Mutating a nanobody against a Lactococcus VOC family protein

A glutamate on a helix was the landmark of this site on a VOC family protein from Lactococcus, its acidic side chain lying beside a largely nonpolar patch. The binder was a nanobody of 117 residues. All structures were computed, and every verdict on binding came from a prediction of interface quality, with nothing measured.

Target sequence: MKLDTYGLFVKNLAVMVPFYCENLGFTTEWDGNPDHADLFDKVTGFRLMLSQRNFIEELLGRKTVEFDLNMRMEQAFLVGSHSEVDEKFVAFKLAGIKIISEPVTYPWGQRAFYFADPEGNLSEIFAE

Starting nanobody: QVQLQESGGGLVQAGGSLRLSCKASGITFSKYVMTWYRQAPGKERELVALIYLTDFILTVDSVKGRFTISRDNVQNTVYLEMNNLKPEDTAVYYCNAISVTKDLDYWGQGTQVTVSS

The two are predicted to dock like this:
């Protein structure tokens, strides 16, 4: 058994797909389908599936929960150095991305900052 | 207050060209995905093209190679260059700004494009 795919159930692919591809290093063959997109990490090829939230709600007969910030998960994006963390922070701030916390070097040695994607999913840029 | 105003629509013969403009006020483009949608009579609104930051541009297959989205950050304006127009391109075209920071978007009032055969 392997973790093959991670999925996000999204409200709006027209914002989520461009955001992930431009800012987070994903590629896609998405054709503008409002219901589904496959994104692939440019470095590893790992599949991030984005699907319209209504699909899973109808399939399971249950409603999803809305959060201003989803702190029940995180997405962690590795960069090559502490200085690259700071460079990404400046770029994200200039791009108007919602910053949750500024860069900090933690006692265990990692440097990281936190941000939210357009639908409030908690994410970080970090370096060892 | 965010406001979007489309212009450049009109009547054109098949094979012709039009340039749509969307003047935006009260927004910073880096905080939005800027899009063009269209709605033909009796049909659902459909995505035509979108642009975000510097590198992400999408045009849907039905208009690929004929339509080009671009923007001018100095003029705060998004464009849709429409070439080799076909009667099936007849629709109201809407500019839309989708926020990357919160769950909301803004719509223009639309501009009519009519392509005669």
């Amino acid at each position: 058994m392997k973790l093959d795919t991670y999925g996000l159930f999204v409200k709006n692919l027209a914002v989520m797909v461009p955001f992930y591809c431009e800012n987070l290093g994903f590629t896609t063959e998405w054709d503008g389908n409002p219901d589904h997109a496959d994104l692939f990490d440019k470095v590893t090829g790992f599949r991030l599936m984005l699907s319209q939230r209504n699909f899973i709600e109808e399939l399971l007969g249950r409603k999803t929960v809305e959060f201003d910030l989803n702190m029940r998960m995180e997405q962690a994006f590795l960069v090559g150095s502490h200085s690259e963390v700071d460079e990404k922070f400046v770029a994200f701030k200039l791009a108007g991305i919602k910053i949750i916390s500024e860069p900090v070097t933690y006692p265990w040695g990692q440097r990281a900052f936190y941000f939210a994607d357009p639908e409030g999913n908690l994410s970080e840029i970090f370096a060892e | 207050q965010v406001q979007l105003q489309e212009s450049g629509g009109g009547l054109v013969q098949a094979g012709g060209s039009l340039r749509l403009s969307c003047k935006a006020s009260g927004i910073t483009f880096s905080k939005y995905v800027m899009t063009w949608y269209r709605q033909a009579p009796g049909k659902e609104r459909e995505l035509v093209a979108l642009i975000y930051l510097t590198d992400f541009i999408l045009t849907v297959d039905s208009v690929k190679g004929r339509f080009t989205i671009s923007r001018d950050n100095v003029q705060n304006t998004v464009y849709l260059e429409m070439n080799n127009l076909k009667p099936e391109d007849t629709a109201v075209y809407y500019c839309n700004a989708i926020s990357v920071t919160k769950d909301l978007d803004y719509w223009g009032q639309g501009t009519q494009v009519t392509v005669s055969s």

Residues are numbered sequentially along each chain, without an antibody scheme. In the starting model, the nanobody's CDR2 gathered around that glutamate, E22, and reached the target's P18 and W30. CDR1 lay against the target's V15, P18, A95 and G96, while CDR3 met A14, V15, F19 and K11. Each mutant was built on the best design so far, called the baseline, and compared with it. All mutations were in the nanobody.

The first mutant, V33Y with Y52F and T54Y, ranked far worse and had no reliable pose. V33 in CDR1 had rested on the target's V15 and P18. In CDR2, Y52 had hydrogen bonded to the target's N23, and T54 to E22. Lost hydrogen bonding and added bulk were both plausible causes.

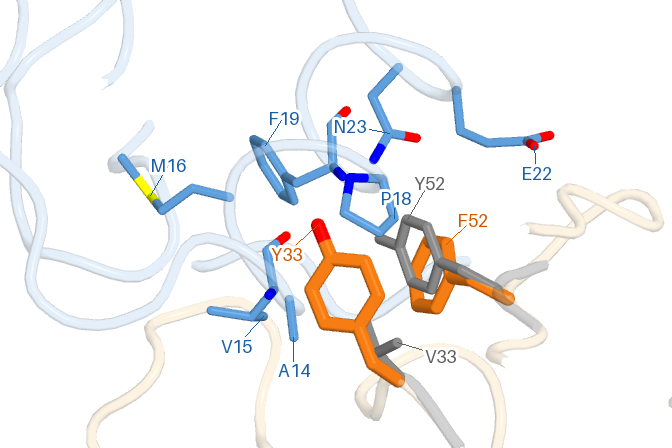
Y52F and V33Y are overlaid on the baseline pose near the target's V15, P18 and N23, with old side chains gray, new ones orange and target residues blue. Dashes in these pictures mark polar contacts in a single prediction; the text counts only contacts that most of the models share.

V33A with L58M was a much poorer predicted binder, again without a dependable placement. Alanine offered less surface to the target's V15 and P18, while flexible methionine replaced a CDR2 leucine that had lain against the target's W30 and D31. Either could have loosened the fit.

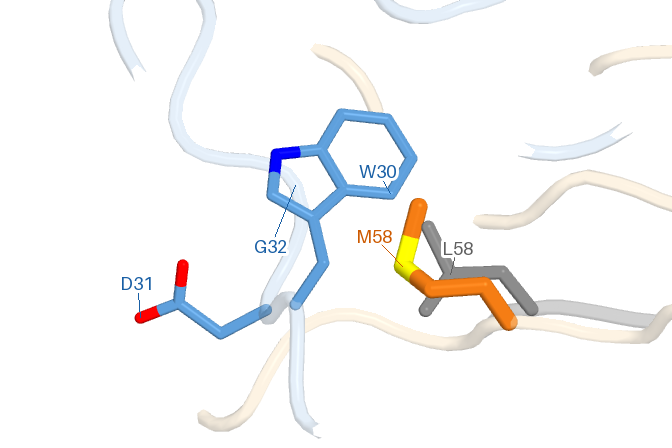
L58M is shown with the target's W30, D31 and G32.

Combining V33L, L53I and S99T gave a worse rank. L33 kept the target's V15 but lost P18, and I53 only grazed E22, against which leucine had packed. Position 99 in CDR3 gave up its faint contacts. The nanobody's S30, K31 and L50 also lost packing on A95, G96 and W30, respectively, suggesting a widespread loosening.

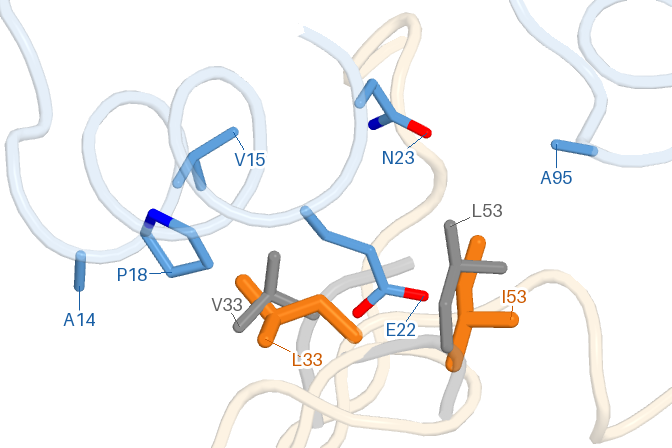
V33L and L53I are shown near the target's V15, P18 and E22.

The L53Y and D55G mutant was predicted to bind far more weakly, and no credible complex emerged. Both original residues had touched the target's E22, with D55 also forming a backbone hydrogen bond to it. A tyrosine might have crowded the loop, or a glycine made it too flexible.

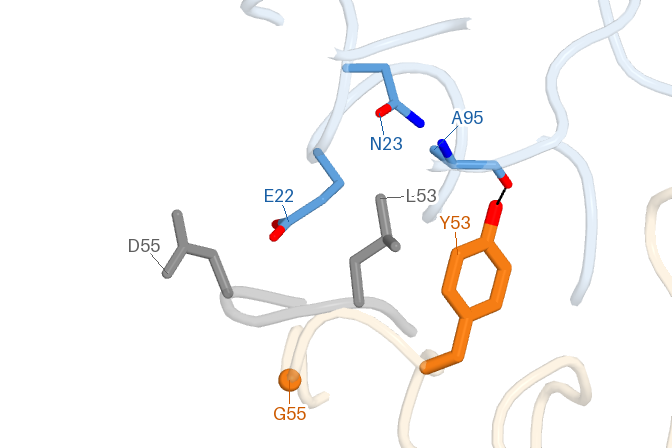
L53Y and D55G are shown with the target's E22, N23 and A95.

K31L with Y52F ranked far below the baseline and could not be placed with confidence. K31 in CDR1 had leaned on the target's G96. Phenylalanine retained a ring for P18 and F19 but had no hydroxyl for N23. This second failure involving Y52F suggested that the hydroxyl mattered, without isolating it.

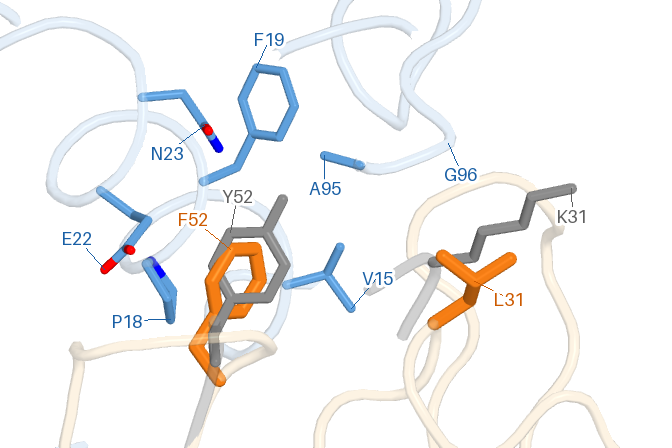
Y52F and K31L are shown near the target's P18, N23 and G96.

Y52W together with D103N made a far poorer predicted binder with an uncertain pose. Tryptophan changed both the shape and the hydrogen-bonding geometry of the residue facing the target's P18 and N23. In CDR3, asparagine removed the charge with which D103 had formed a salt bridge to the target's K11.

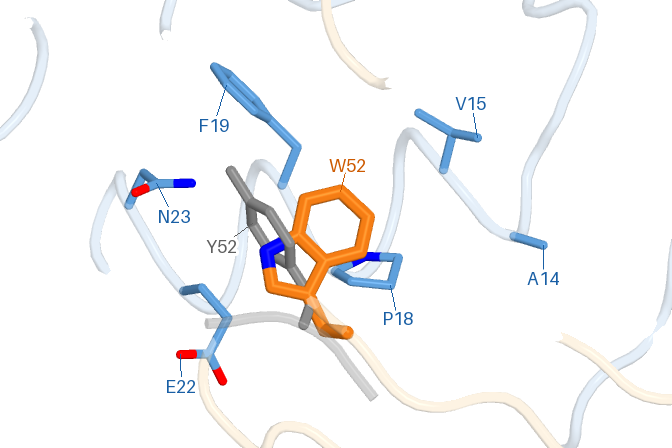
Y52W is shown among the target's P18, F19, E22 and N23.

The triple mutant L53K, L58F and S99Y also ranked far worse, with no trustworthy pose. A lysine near the target's E22 and a phenylalanine near its W30 might seem complementary, but such pairings need suitable geometry. These side chains, or the tyrosine replacing a serine that had brushed V15 and P118, may have lacked room.

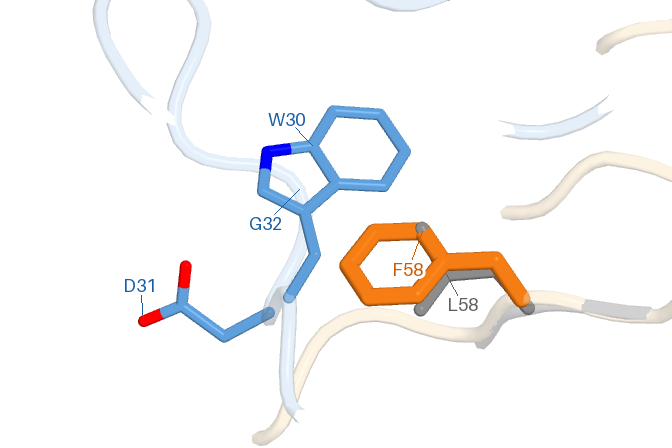
L58F is overlaid on the baseline pose beside the target's W30, D31 and G32.

With F56M and V100E, predicted binding was much weaker and the placement unresolved. The ring of F56 in CDR2 had covered the target's V17, P18 and C21, and V100 in CDR3 had met V15 and F19. Removing that ring or bringing a charge onto the nonpolar patch could each have been costly.

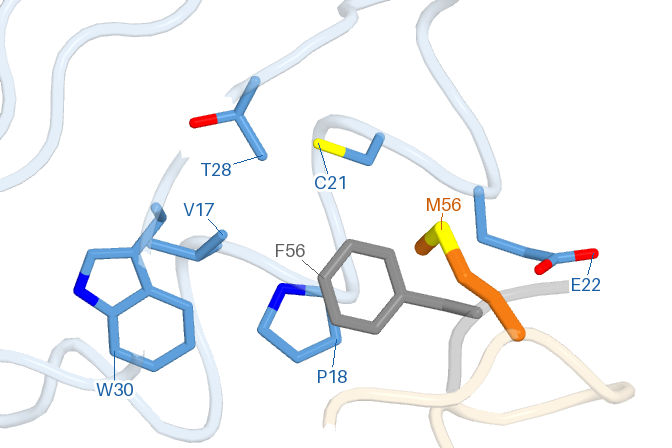
F56M is overlaid on the baseline pose near the target's V17, P18 and C21.

F56W with V100F fell far in rank as well, leaving no reliable complex to inspect. Both positions stayed hydrophobic but grew larger. Nonpolar character alone therefore seemed insufficient, and at least one position probably needed a particular shape against the target helix.

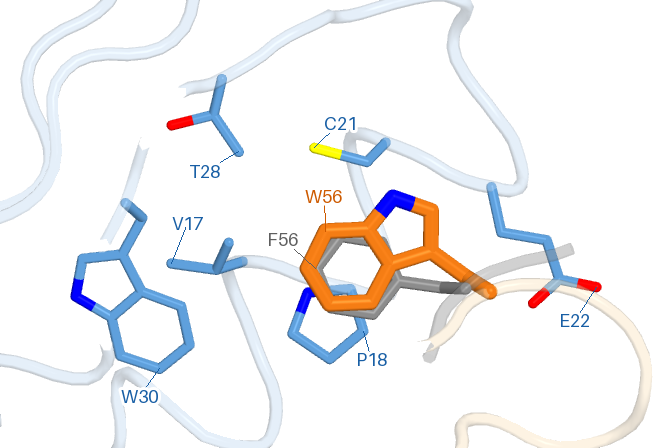
F56W is shown with the target's V17, P18, C21 and E22.

The S30W and D55K mutant was a far poorer predicted binder and lacked a convincing pose. S30 in CDR1 had hydrogen bonded to the backbone of the target's A95, where a bulky indole might not fit. Lysine removed the like-charge pairing of D55 with the target's E22, but any benefit was hidden in this combination.

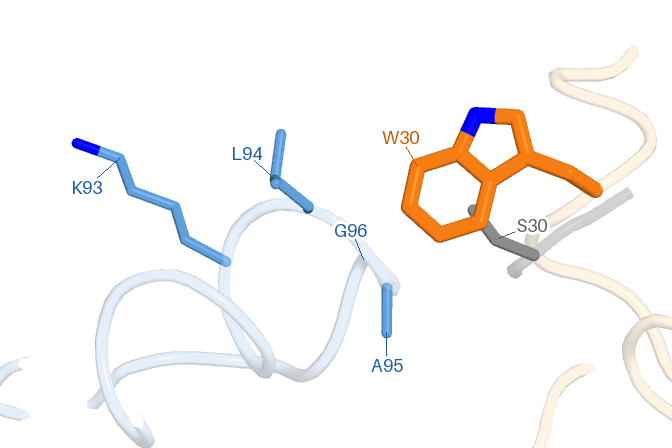
S30W is overlaid on the baseline pose near the target's L94, A95 and G96.

T54N with D55N ranked worse. N54 still hydrogen bonded to the target's E22 and added a backbone bond, while N55 kept its backbone bond without the unfavorable charge. The nanobody's L47 and F56 gained contacts with G32 and T28, but S30, K31 and V33 lost packing on A95, G96 and P18. The losses in CDR1 may have outweighed these gains.

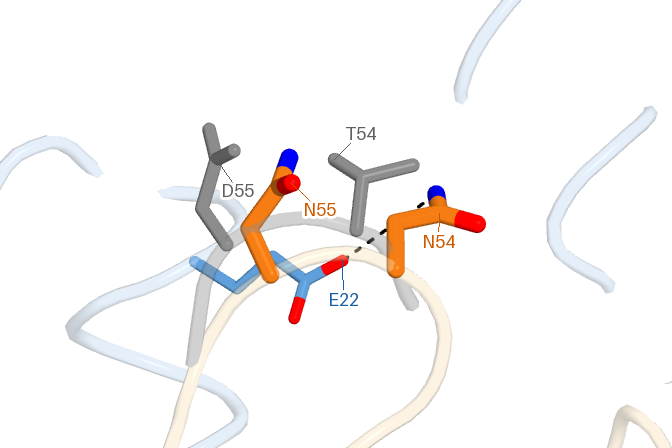
T54N and D55N are shown beside the target's E22.

L53V with T101S was a better predicted binder and became the baseline. Valine packed against the target's E22 as leucine had, and serine in CDR3 skimmed G96 and K98 as threonine had. The nanobody's S30 lost its packing on A95. Both new side chains were smaller, but the contacts did not explain the gain.

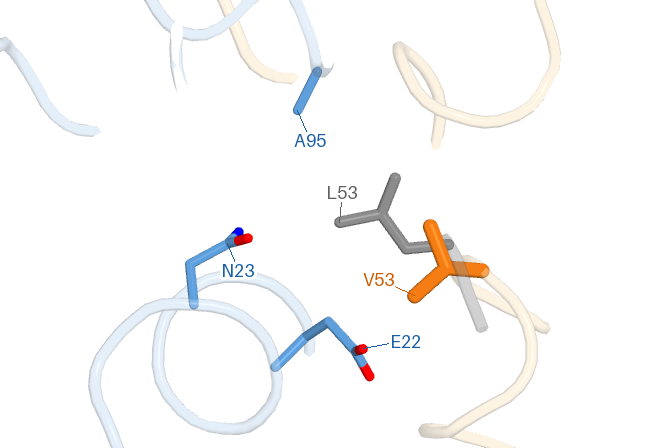
L53V is shown with the target's E22, N23 and A95.

On this baseline, V33L with D103E ranked far worse. L33 kept both V15 and P18 of the target, but E103 lost the salt bridge to K11 and only brushed K98. Elsewhere in the nanobody, D55 formed a backbone hydrogen bond to E22 and V100 reached G96 and I97, while K31, V53 and I98 lost packing on G96, E22 and A14. The longer acidic side chain may have been poorly placed.

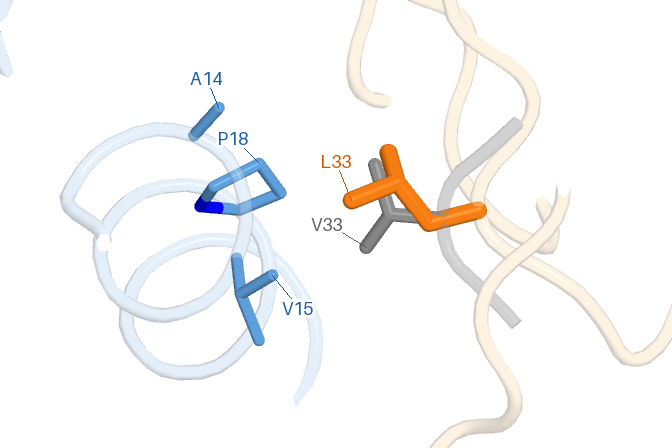
V33L is shown with the target's A14, V15 and P18.

V33L paired with K102G was predicted to bind more tightly, and both mutations were carried forward. L33 packed on the target's V15 without P18, and G102 in CDR3 grazed P118 as lysine had. The nanobody's K31 gained a hydrogen bond to the backbone of L94, and the other shifts largely repeated those of the preceding mutant. Since both contained V33L, the difference lay in the CDR3 mutations. Glycine may have let that loop settle more comfortably.

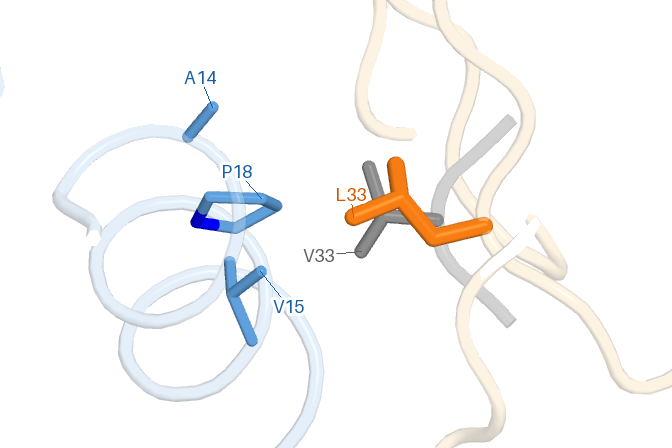
V33L is shown facing the target's A14, V15 and P18.

The mutant carrying Y32F, D55G and L58V ranked better and replaced the baseline. Position 32 in CDR1 had no lasting target contact before or after, and G55 gave up the backbone bond to the target's E22. V58 kept W30 but released D31. The framework residues V60 and D61 gained packing on G32 and D31, while F56 lost V17. The shorter valine may have let the framework approach. D55G, earlier part of a failure with L53Y, was evidently acceptable in this setting.

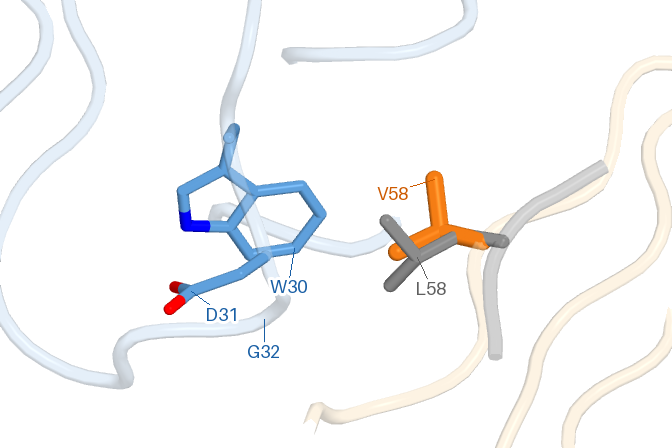
L58V is shown with the target's W30, D31 and G32.

This was the best design overall. It carried Y32F, V33L, L53V, D55G, L58V, T101S and K102G, ranked far better than the start, and had a confidently predicted interface.

Final nanobody: QVQLQESGGGLVQAGGSLRLSCKASGITFSKFLMTWYRQAPGKERELVALIYVTGFIVTVDSVKGRFTISRDNVQNTVYLEMNNLKPEDTAVYYCNAISVSGDLDYWGQGTQVTVSS

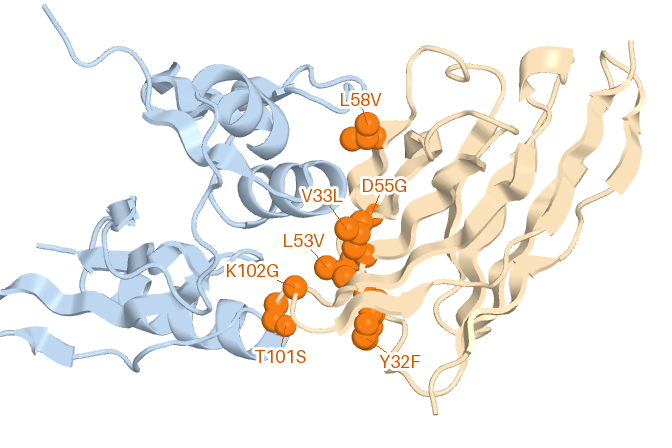
The whole final complex is shown with the target pale blue, the nanobody pale orange and the side chains differing from the start as orange spheres.

Overall, the predictions favored aromatic and polar CDR2 residues against the target's helix: Y52 packing on P18 and E22 and hydrogen bonding to N23, T54 hydrogen bonding to E22, and F56 covering P18 and C21. Aliphatic side chains surrounded them, with the nanobody's L33 and I98 on V15, V100 on F19, G96 and I97, and L47, L50 and V58 on W30. At the edge, its K31 and S101 bonded to the target backbone at L94 and G96. The starting salt bridge to K11 was absent from the final model.

The favored designs had smaller residues at nanobody positions 53, 55, 58, 101 and 102. The predictions argued against replacing Y52, T54, F56, V100 or D103, and against new aromatic bulk at 30, 33, 53, 58 or 99. Because every mutant combined mutations, these preferences remained inferences about individual positions.